Interviewer: The target is the outer-membrane lipoprotein LolB from Idiomarina: MIQRRLFWVYLVVITSLTGCALPTPSEQASSTEVNQRIIDAHQQKLEQLQQWSLSGRMAVIQKQNKERDSFYINWHYQPHQQVIRFSHPLKGQLAKLTVDDSGALLTDSDDQERWAPSADALLYRLLGAAVPFEQLHHWVLGRKTNSLKSVSYHKDGTLAQSTIFHRGQNWQLNWFYDQDKVQTVTLPEQIHLESPVLLIKVQVNEWQ

The starting antibody Fv is: VH: EVQLVESGGGLVKPGGSLKLSCAASGFTIGNHFMSWVRQTPEKRLEWVAMIHNRPSFLYYPDSVKGRFTISRDNAKNTLYLQMSSLRSEDTAMYYCARGKKSPYFDYWGQGTLVTVSA VL: DIQMTQSPASQSASLGESVTITCLASQTISSKLAWYQQKPGKSPQLLIYAASNLADGVPSRFSGSGSGTKFSFKISSLQAEDFVSYYCQQYSWEPLTFGGGTKLEIK

Predicted structure:
Amino acid sequence: MIQRRLFWVYLVVITSLTGCALPTPSEQASSTEVNQRIIDAHQQKLEQLQQWSLSGRMAVIQKQNKERDSFYINWHYQPHQQVIRFSHPLKGQLAKLTVDDSGALLTDSDDQERWAPSADALLYRLLGAAVPFEQLHHWVLGRKTNSLKSVSYHKDGTLAQSTIFHRGQNWQLNWFYDQDKVQTVTLPEQIHLESPVLLIKVQVNEWQ
Amino acid sequence: EVQLVESGGGLVKPGGSLKLSCAASGFTIGNHFMSWVRQTPEKRLEWVAMIHNRPSFLYYPDSVKGRFTISRDNAKNTLYLQMSSLRSEDTAMYYCARGKKSPYFDYWGQGTLVTVSA
Amino acid sequence: DIQMTQSPASQSASLGESVTITCLASQTISSKLAWYQQKPGKSPQLLIYAASNLADGVPSRFSGSGSGTKFSFKISSLQAEDFVSYYCQQYSWEPLTFGGGTKLEIK
Repeated sequence: MIQRRLFWVYLVVITSLTGCALPTPSEQASSTEVNQRIIDAHQQKLEQLQQWSLSGRMAVIQKQNKERDSFYINWHYQPHQQVIRFSHPLKGQLAKLTVDDSGALLTDSDDQERWAPSADALLYRLLGAAVPFEQLHHWVLGRKTNSLKSVSYHKDGTLAQSTIFHRGQNWQLNWFYDQDKVQTVTLPEQIHLESPVLLIKVQVNEWQ
Repeated sequence: EVQLVESGGGLVKPGGSLKLSCAASGFTIGNHFMSWVRQTPEKRLEWVAMIHNRPSFLYYPDSVKGRFTISRDNAKNTLYLQMSSLRSEDTAMYYCARGKKSPYFDYWGQGTLVTVSA
Repeated sequence: DIQMTQSPASQSASLGESVTITCLASQTISSKLAWYQQKPGKSPQLLIYAASNLADGVPSRFSGSGSGTKFSFKISSLQAEDFVSYYCQQYSWEPLTFGGGTKLEIK
């Protein structure tokens, strides 16, 4: 009985430490002297991206107990529908999140379904935290939304830092870019969403 | 033609119970979001319960949680609202409402009046 | 709970004029907003869903716009039958909540 519990604890610790560690993002100085025309031109290019796919990793860190969960993600976005598949290198597919006009549906590996009218409502029910997911499909592209406050930019006009107030909590947003990568449209390498209780990191490995 | 017909309203004393019915025709209620929505004498609209089968969803706001129970009988194509421990603030016109794919309401019944008074 | 602040509570206008009604959500609801019309003694009827989509059979003089927290509903070229009550409703987050309503009255 006790040895079985120690075995499970040992297995969980090993997979958490070795399975899905996210790379440390490149730091880039933000600037208050960025030309607004450069910012607007970049944002206009980002608005043309109406359908895309992202493969990468996500980490969720609970600040109180320092518990860390990491997943591989495959995110397919189009108008009126998005699908995110969460997987683990050892456990396989963990869950699928579907968000469409009817609401948000999470299907776990046991085919158990959980639904809410929106992704934010579903994640609140599941995580107990009001995660601002509904706008995340903009932010992974580095696209500005009207909800963002105290926005700063990198020298090249890309988003650097911002805050939002979402359901009674402040969130700090940070965008990180690969400075050595040549891209037709510059997209983030990693995004951090941070509240007093939760830190979410999204690492992009590949865009399509 | 889609129709929703509520019944079972009436006068009841505080602390009493009442069961409302909503007979549906022209569609199968088991395949839709089904809700009870009430309109107070001040004309405010308040959502009081919702049920959906697939995916499963059941919700009550705190104002009625533990006192009201939404249910359905798919064989009779009928939605129910069992109300207990009724209070004067529960006085309202009670509507049965349908949501097709999302919980905005494309069809409403004519309502049944519930009056809670000493 | 998401509070829906609808304004004005009452509006007078003449036939053929245009009016605009607003709803403010206390938190983002994306575009998950519906507008209803309610005639005296009748139940609400759906006019608009997803902030801007007209329901089937609704005249084109009705329109809606907005996303996030700020939403507008417009009636162009007011007809006699339009002088009734209107409500917004968010369906982004349970409990589903309604605006306080707007009564449109003829001058």

Designer: All structures and binding outcomes here are computed rather than measured.

Interviewer: Numbering each chain sequentially, with H: for heavy, L: for light and no prefix for the target, how does H:F33Y with L:S30T fare?

Designer: It is computed to be strongly unfavorable, so the starting design stays. H:F33 rests against W115, while L:S30 only grazes E134. The variant has no reliable predicted pose. The added hydroxyl may be poorly accommodated beside W115, but neither edit is tested alone.

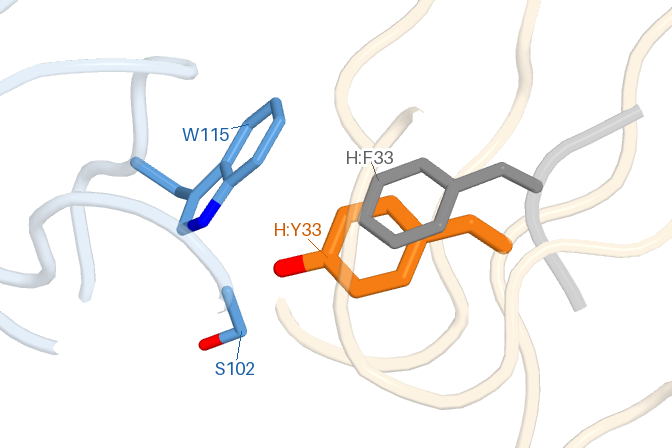
H:F33Y beside target S102 and W115, with the old side chain gray, the new one orange and target residues blue. Throughout, dashed lines are the polar contacts of just the one model drawn; some don't hold up in repeat predictions, and the text doesn't count them.

Interviewer: What about L:S92F with L:W93D?

Designer: That pair is computed to be favorable and carries forward. L:F92 keeps the backbone hydrogen bond to S118 and adds packing against S118 and D120. L:D93 gives up the tryptophan's contacts with D120, Y124 and R167, stays against A121, and forms a salt bridge with R125, a plausible charge match on this helix. The pose shifts: H:H52 engages W115 as H:P55 and H:P103 leave it.

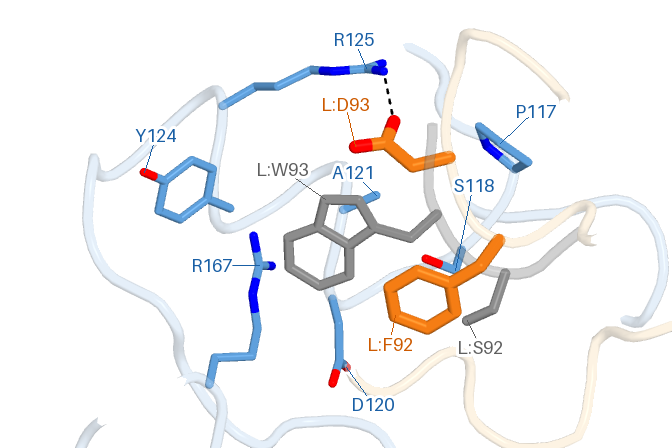
L:S92F and L:W93D with target S118, D120, A121, Y124, R125 and R167.

Interviewer: And adding L:S30Y and L:E94V?

Designer: This is computed to be favorable, making it the best design so far. In the shifted pose, L:S30 hydrogen-bonds to E134. Tyrosine reaches further, lying against D120, E134 and Q135 and hydrogen-bonding to D120. L:V94 trades a salt bridge with R125 for nonpolar contact with P117. The added packing may outweigh that loss, especially as L:D93 still pairs with R125.

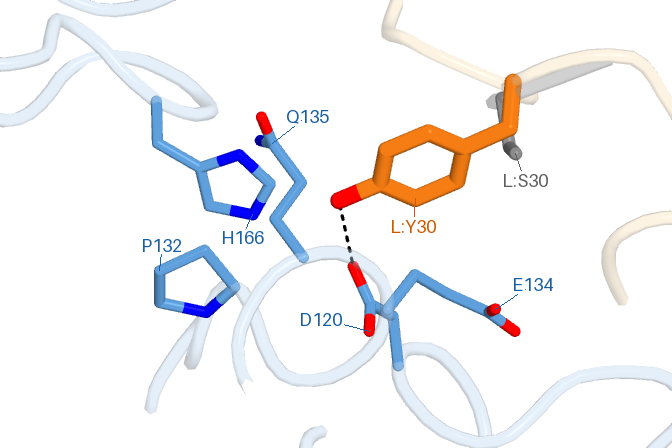
L:S30Y with target D120, E134 and Q135.

Interviewer: How do H:M50W and H:K101S compare?

Designer: They are computed to be unfavorable and are dropped. Tryptophan contacts W115 as methionine does, and serine, like lysine, barely reaches target D101 and S102. Elsewhere, the hydrogen bond between the L:F92 and S118 backbones disappears. The larger ring may nudge the fit without finding new partners.

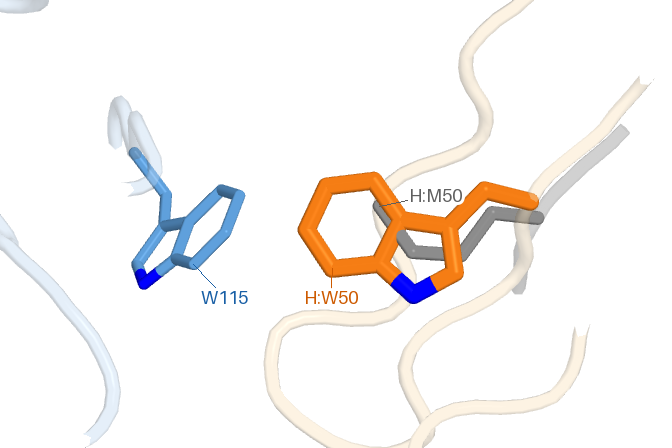
H:M50W beside target W115.

Interviewer: What happens with H:F33N and L:F92R?

Designer: The result is computed to be strongly unfavorable, so both phenylalanines stay. H:F33 lies against target S102 and W115, and L:F92 against S118 and D120. Polar replacements probably sacrifice that packing, though the variant cannot be placed reliably enough to tell.

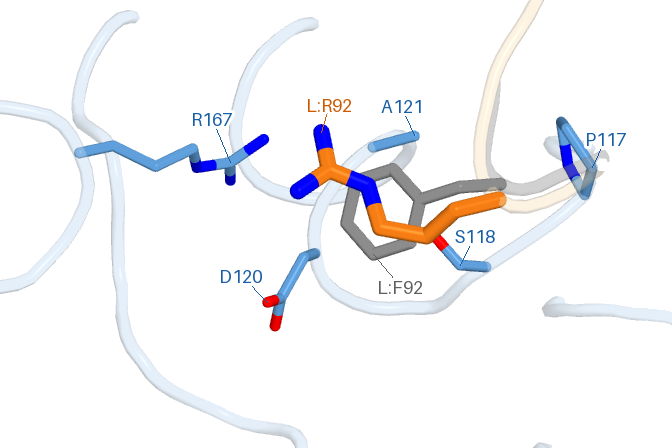
L:F92R with target S118, D120 and R167.

Interviewer: And L:Y30L together with L:Y91L?

Designer: This variant is computed to be strongly unfavorable and is set aside. L:L30 still touches E134 and Q135 but loses both packing and hydrogen bonding with D120. Position L:91 only brushes P117 either way. Hydrogen bonds from H:S102 to the D101 backbone and between the L:F92 and S118 backbones also go, and a new salt bridge from L:D93 to R167 apparently cannot compensate.

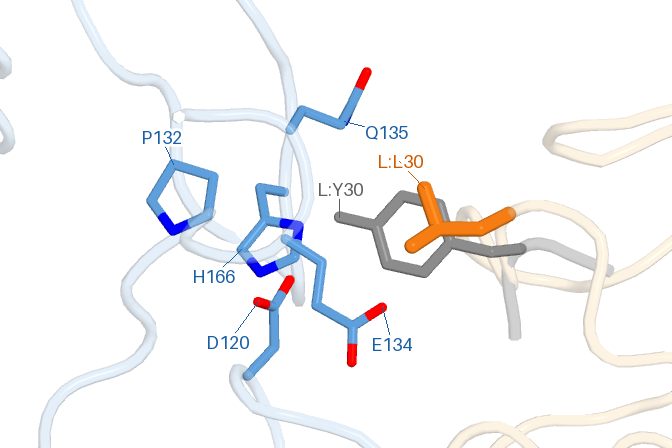
L:Y30L with target D120, E134 and Q135.

Interviewer: What does H:F57L with L:D93N do?

Designer: It is computed to be about neutral and is not adopted. H:F57 lies along E113, R114 and W115, whereas leucine here only skims E113 and W115. L:N93 keeps the A121 contact and replaces the R125 salt bridge with a hydrogen bond, suggesting that a neutral polar partner can serve there.

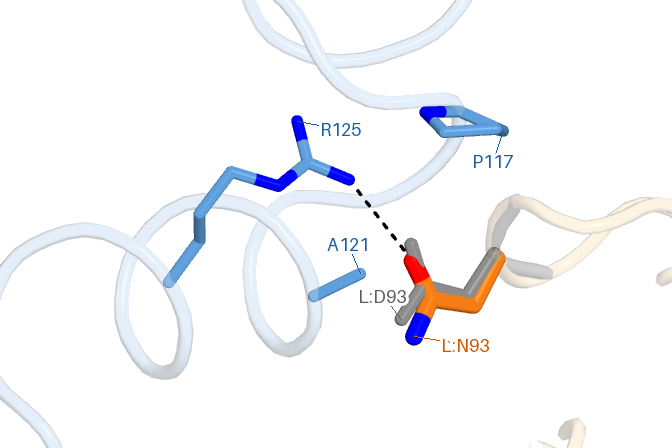
L:D93N with target P117, A121 and R125.

Interviewer: How about H:Y59W and L:F92V?

Designer: Together they are computed to be unfavorable, so neither stays. H:W59 still contacts W115 and reaches R125, but lacks tyrosine's hydrogen bond to the W115 backbone. L:V92 retains a hydrogen bond to S118 while losing the backbone-to-backbone one and the packing against S118 and D120. Either edit could be responsible.

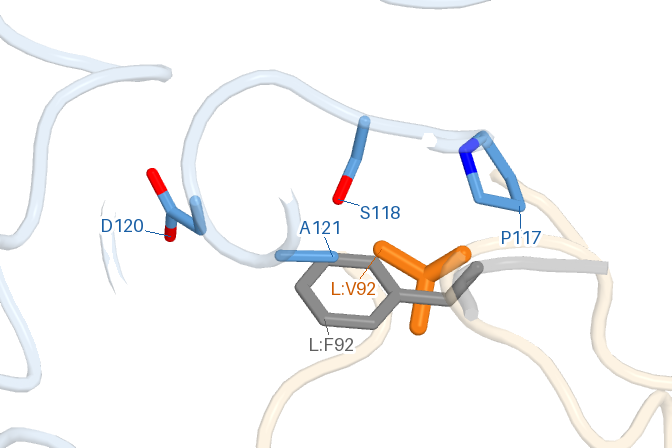
L:F92V with target P117, S118, D120 and A121.

Interviewer: What comes of L:F92P with L:D93L?

Designer: That variant is computed to be strongly unfavorable and is discarded. No dependable pose emerges, so the explanation is inference. Proline constrains the loop and has no backbone NH, which could disturb the pairing with S118, while leucine offers R125 neither a charge nor a side-chain hydrogen bond.

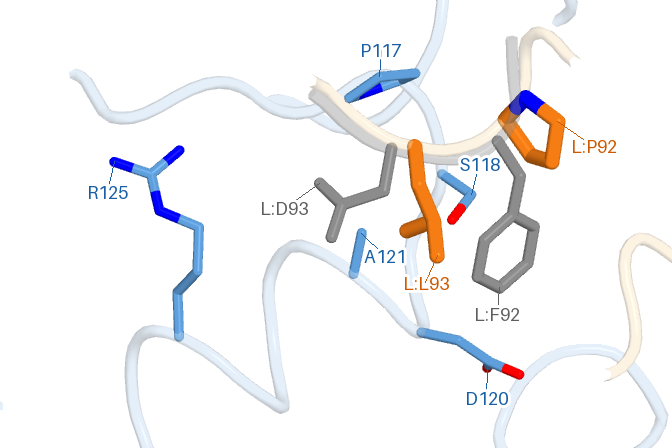
L:F92P and L:D93L with target S118, D120, A121 and R125.

Interviewer: And L:Y30Q with L:Y91M?

Designer: These are computed to be strongly unfavorable, and both tyrosines remain. L:Q30 touches E134 but loses D120 and Q135, while L:M91 moves into contact with P117. The pose shifts, taking H:F57 off E113 and removing the packing of H:Y59 on W115, although H:P103 gains contact there. As with leucine at L:30, losing D120 is a plausible cause, but both variants also alter L:91.

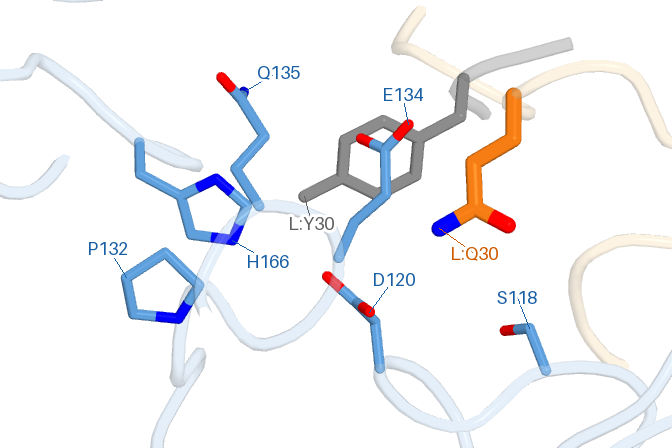
L:Y30Q with target S118, D120, E134 and Q135.

Interviewer: Where does H:K101R with L:F92I land?

Designer: It is computed to be roughly neutral, leaving the best design so far in place. Arginine, like lysine, hardly touches target D101 and S102. L:I92 keeps packing and a hydrogen bond with S118, but loses D120 and the backbone-to-backbone bond, and L:V94 leaves P117. Those losses are either tolerable or offset by the arginine.

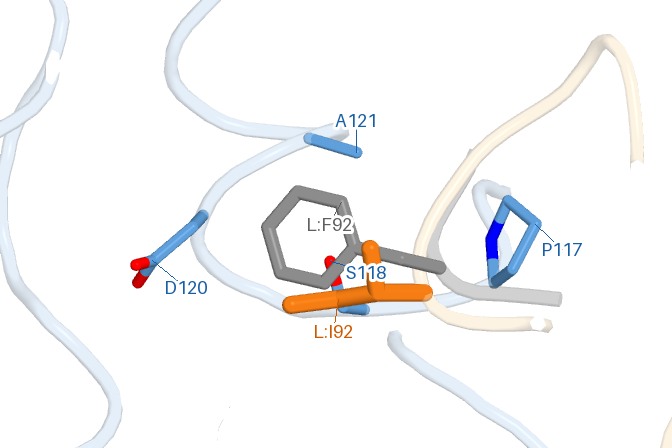
L:F92I with target P117, S118, D120 and A121.

Interviewer: What if H:F57L and H:K101R are combined?

Designer: The combination is computed to be favorable, and both carry forward. H:L57 gives up R114 but rests against E113 and W115, and H:R54 gains contact with E113. H:R101 stays at the fringe of target D101 and S102. The smaller leucine may let H:R54 settle, but the contacts explain little, and each edit has appeared in a neutral pair.

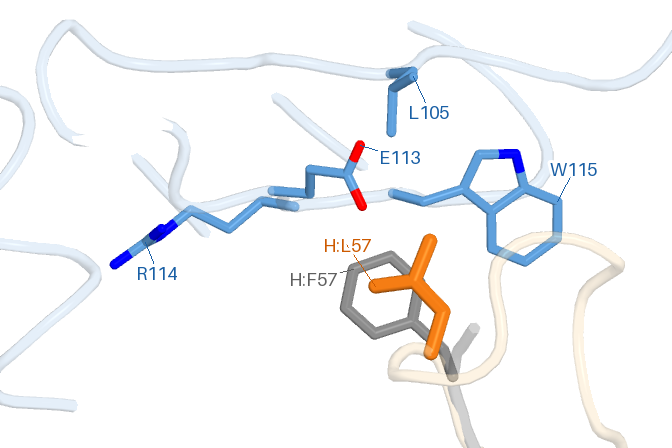
H:F57L with target L105, E113, R114 and W115.

Interviewer: How does L:F92V fare alongside L:V94Y?

Designer: The pair is computed to be unfavorable and is not kept. L:V92 preserves the hydrogen bonds to S118 but loses packing against S118 and D120. L:Y94 keeps P117, adds A116 and R125, and hydrogen-bonds to R125. Meanwhile H:R54 leaves target L105, H:L57 leaves W115, and L:K32 loses its hydrogen bond to the P117 backbone. The local gains seem insufficient to cover these losses.

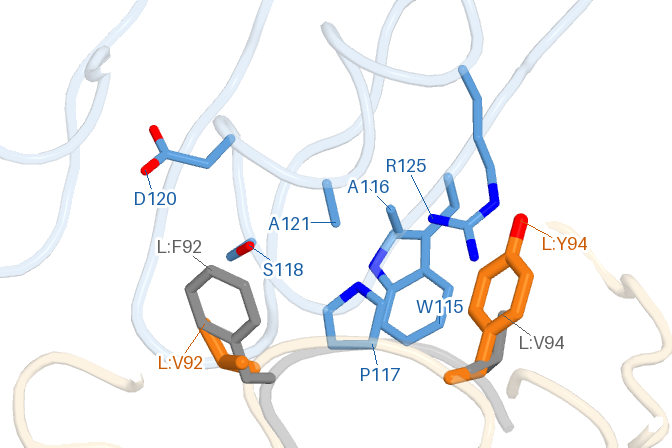
L:F92V and L:V94Y with target A116, P117, S118, D120 and R125.

Interviewer: And H:Y59F with L:Y91W?

Designer: The effect is computed to be about neutral, so neither is adopted. H:F59 stays against W115 without the hydrogen bond to its backbone, suggesting that the hydroxyl is dispensable. L:W91 only brushes P117, as tyrosine does, and L:K32 loses its bond to the P117 backbone.

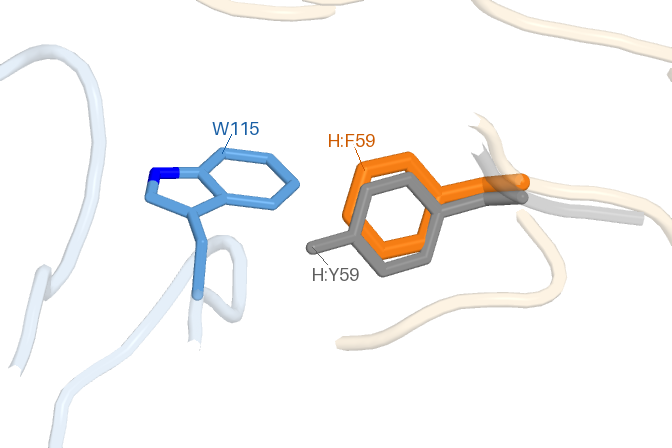
H:Y59F beside target W115.

Interviewer: Which design is best overall?

Designer: The one carrying H:F57L, H:K101R, L:S30Y, L:S92F, L:W93D and L:E94V. It is computed to be strongly favorable relative to the start, with a confidently predicted interface: VH: EVQLVESGGGLVKPGGSLKLSCAASGFTIGNHFMSWVRQTPEKRLEWVAMIHNRPSLLYYPDSVKGRFTISRDNAKNTLYLQMSSLRSEDTAMYYCARGKRSPYFDYWGQGTLVTVSA VL: DIQMTQSPASQSASLGESVTITCLASQTIYSKLAWYQQKPGKSPQLLIYAASNLADGVPSRFSGSGSGTKFSFKISSLQAEDFVSYYCQQYFDVPLTFGGGTKLEIK

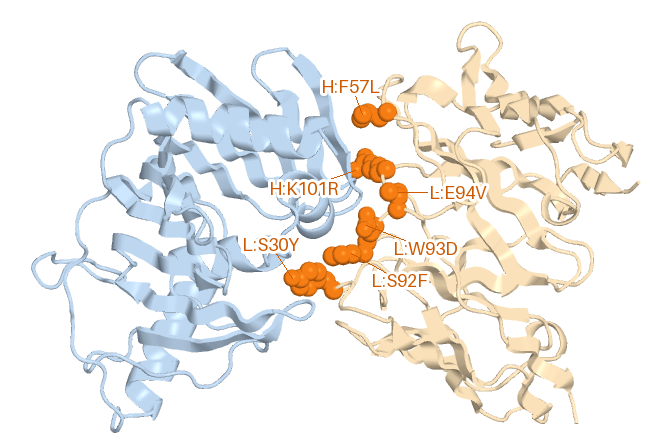
The final complex, with the target pale blue, the binder pale orange and side chains that differ from the start as orange spheres.

Interviewer: What does this target want from a binder?

Designer: The predictions favor surrounding W115 with heavy-chain rings and nonpolar side chains: H:F33, H:M50, H:H52, H:L57 and tyrosine or phenylalanine at H:59, with H:R54 forming a salt bridge to E113. On the light chain, they favor tyrosine at L:30 reaching D120, a hydrophobic residue at L:92 large enough to cover S118, aspartate or possibly asparagine at L:93 facing R125, and compact valine at L:94 against P117.

They disfavor variants that make H:33 more polar, put tryptophan at H:50 or H:59, replace both L:Y30 and L:Y91 with nonaromatic residues, or place valine, proline or arginine at L:92. Because the edits come in pairs, each single-position preference remains an inference.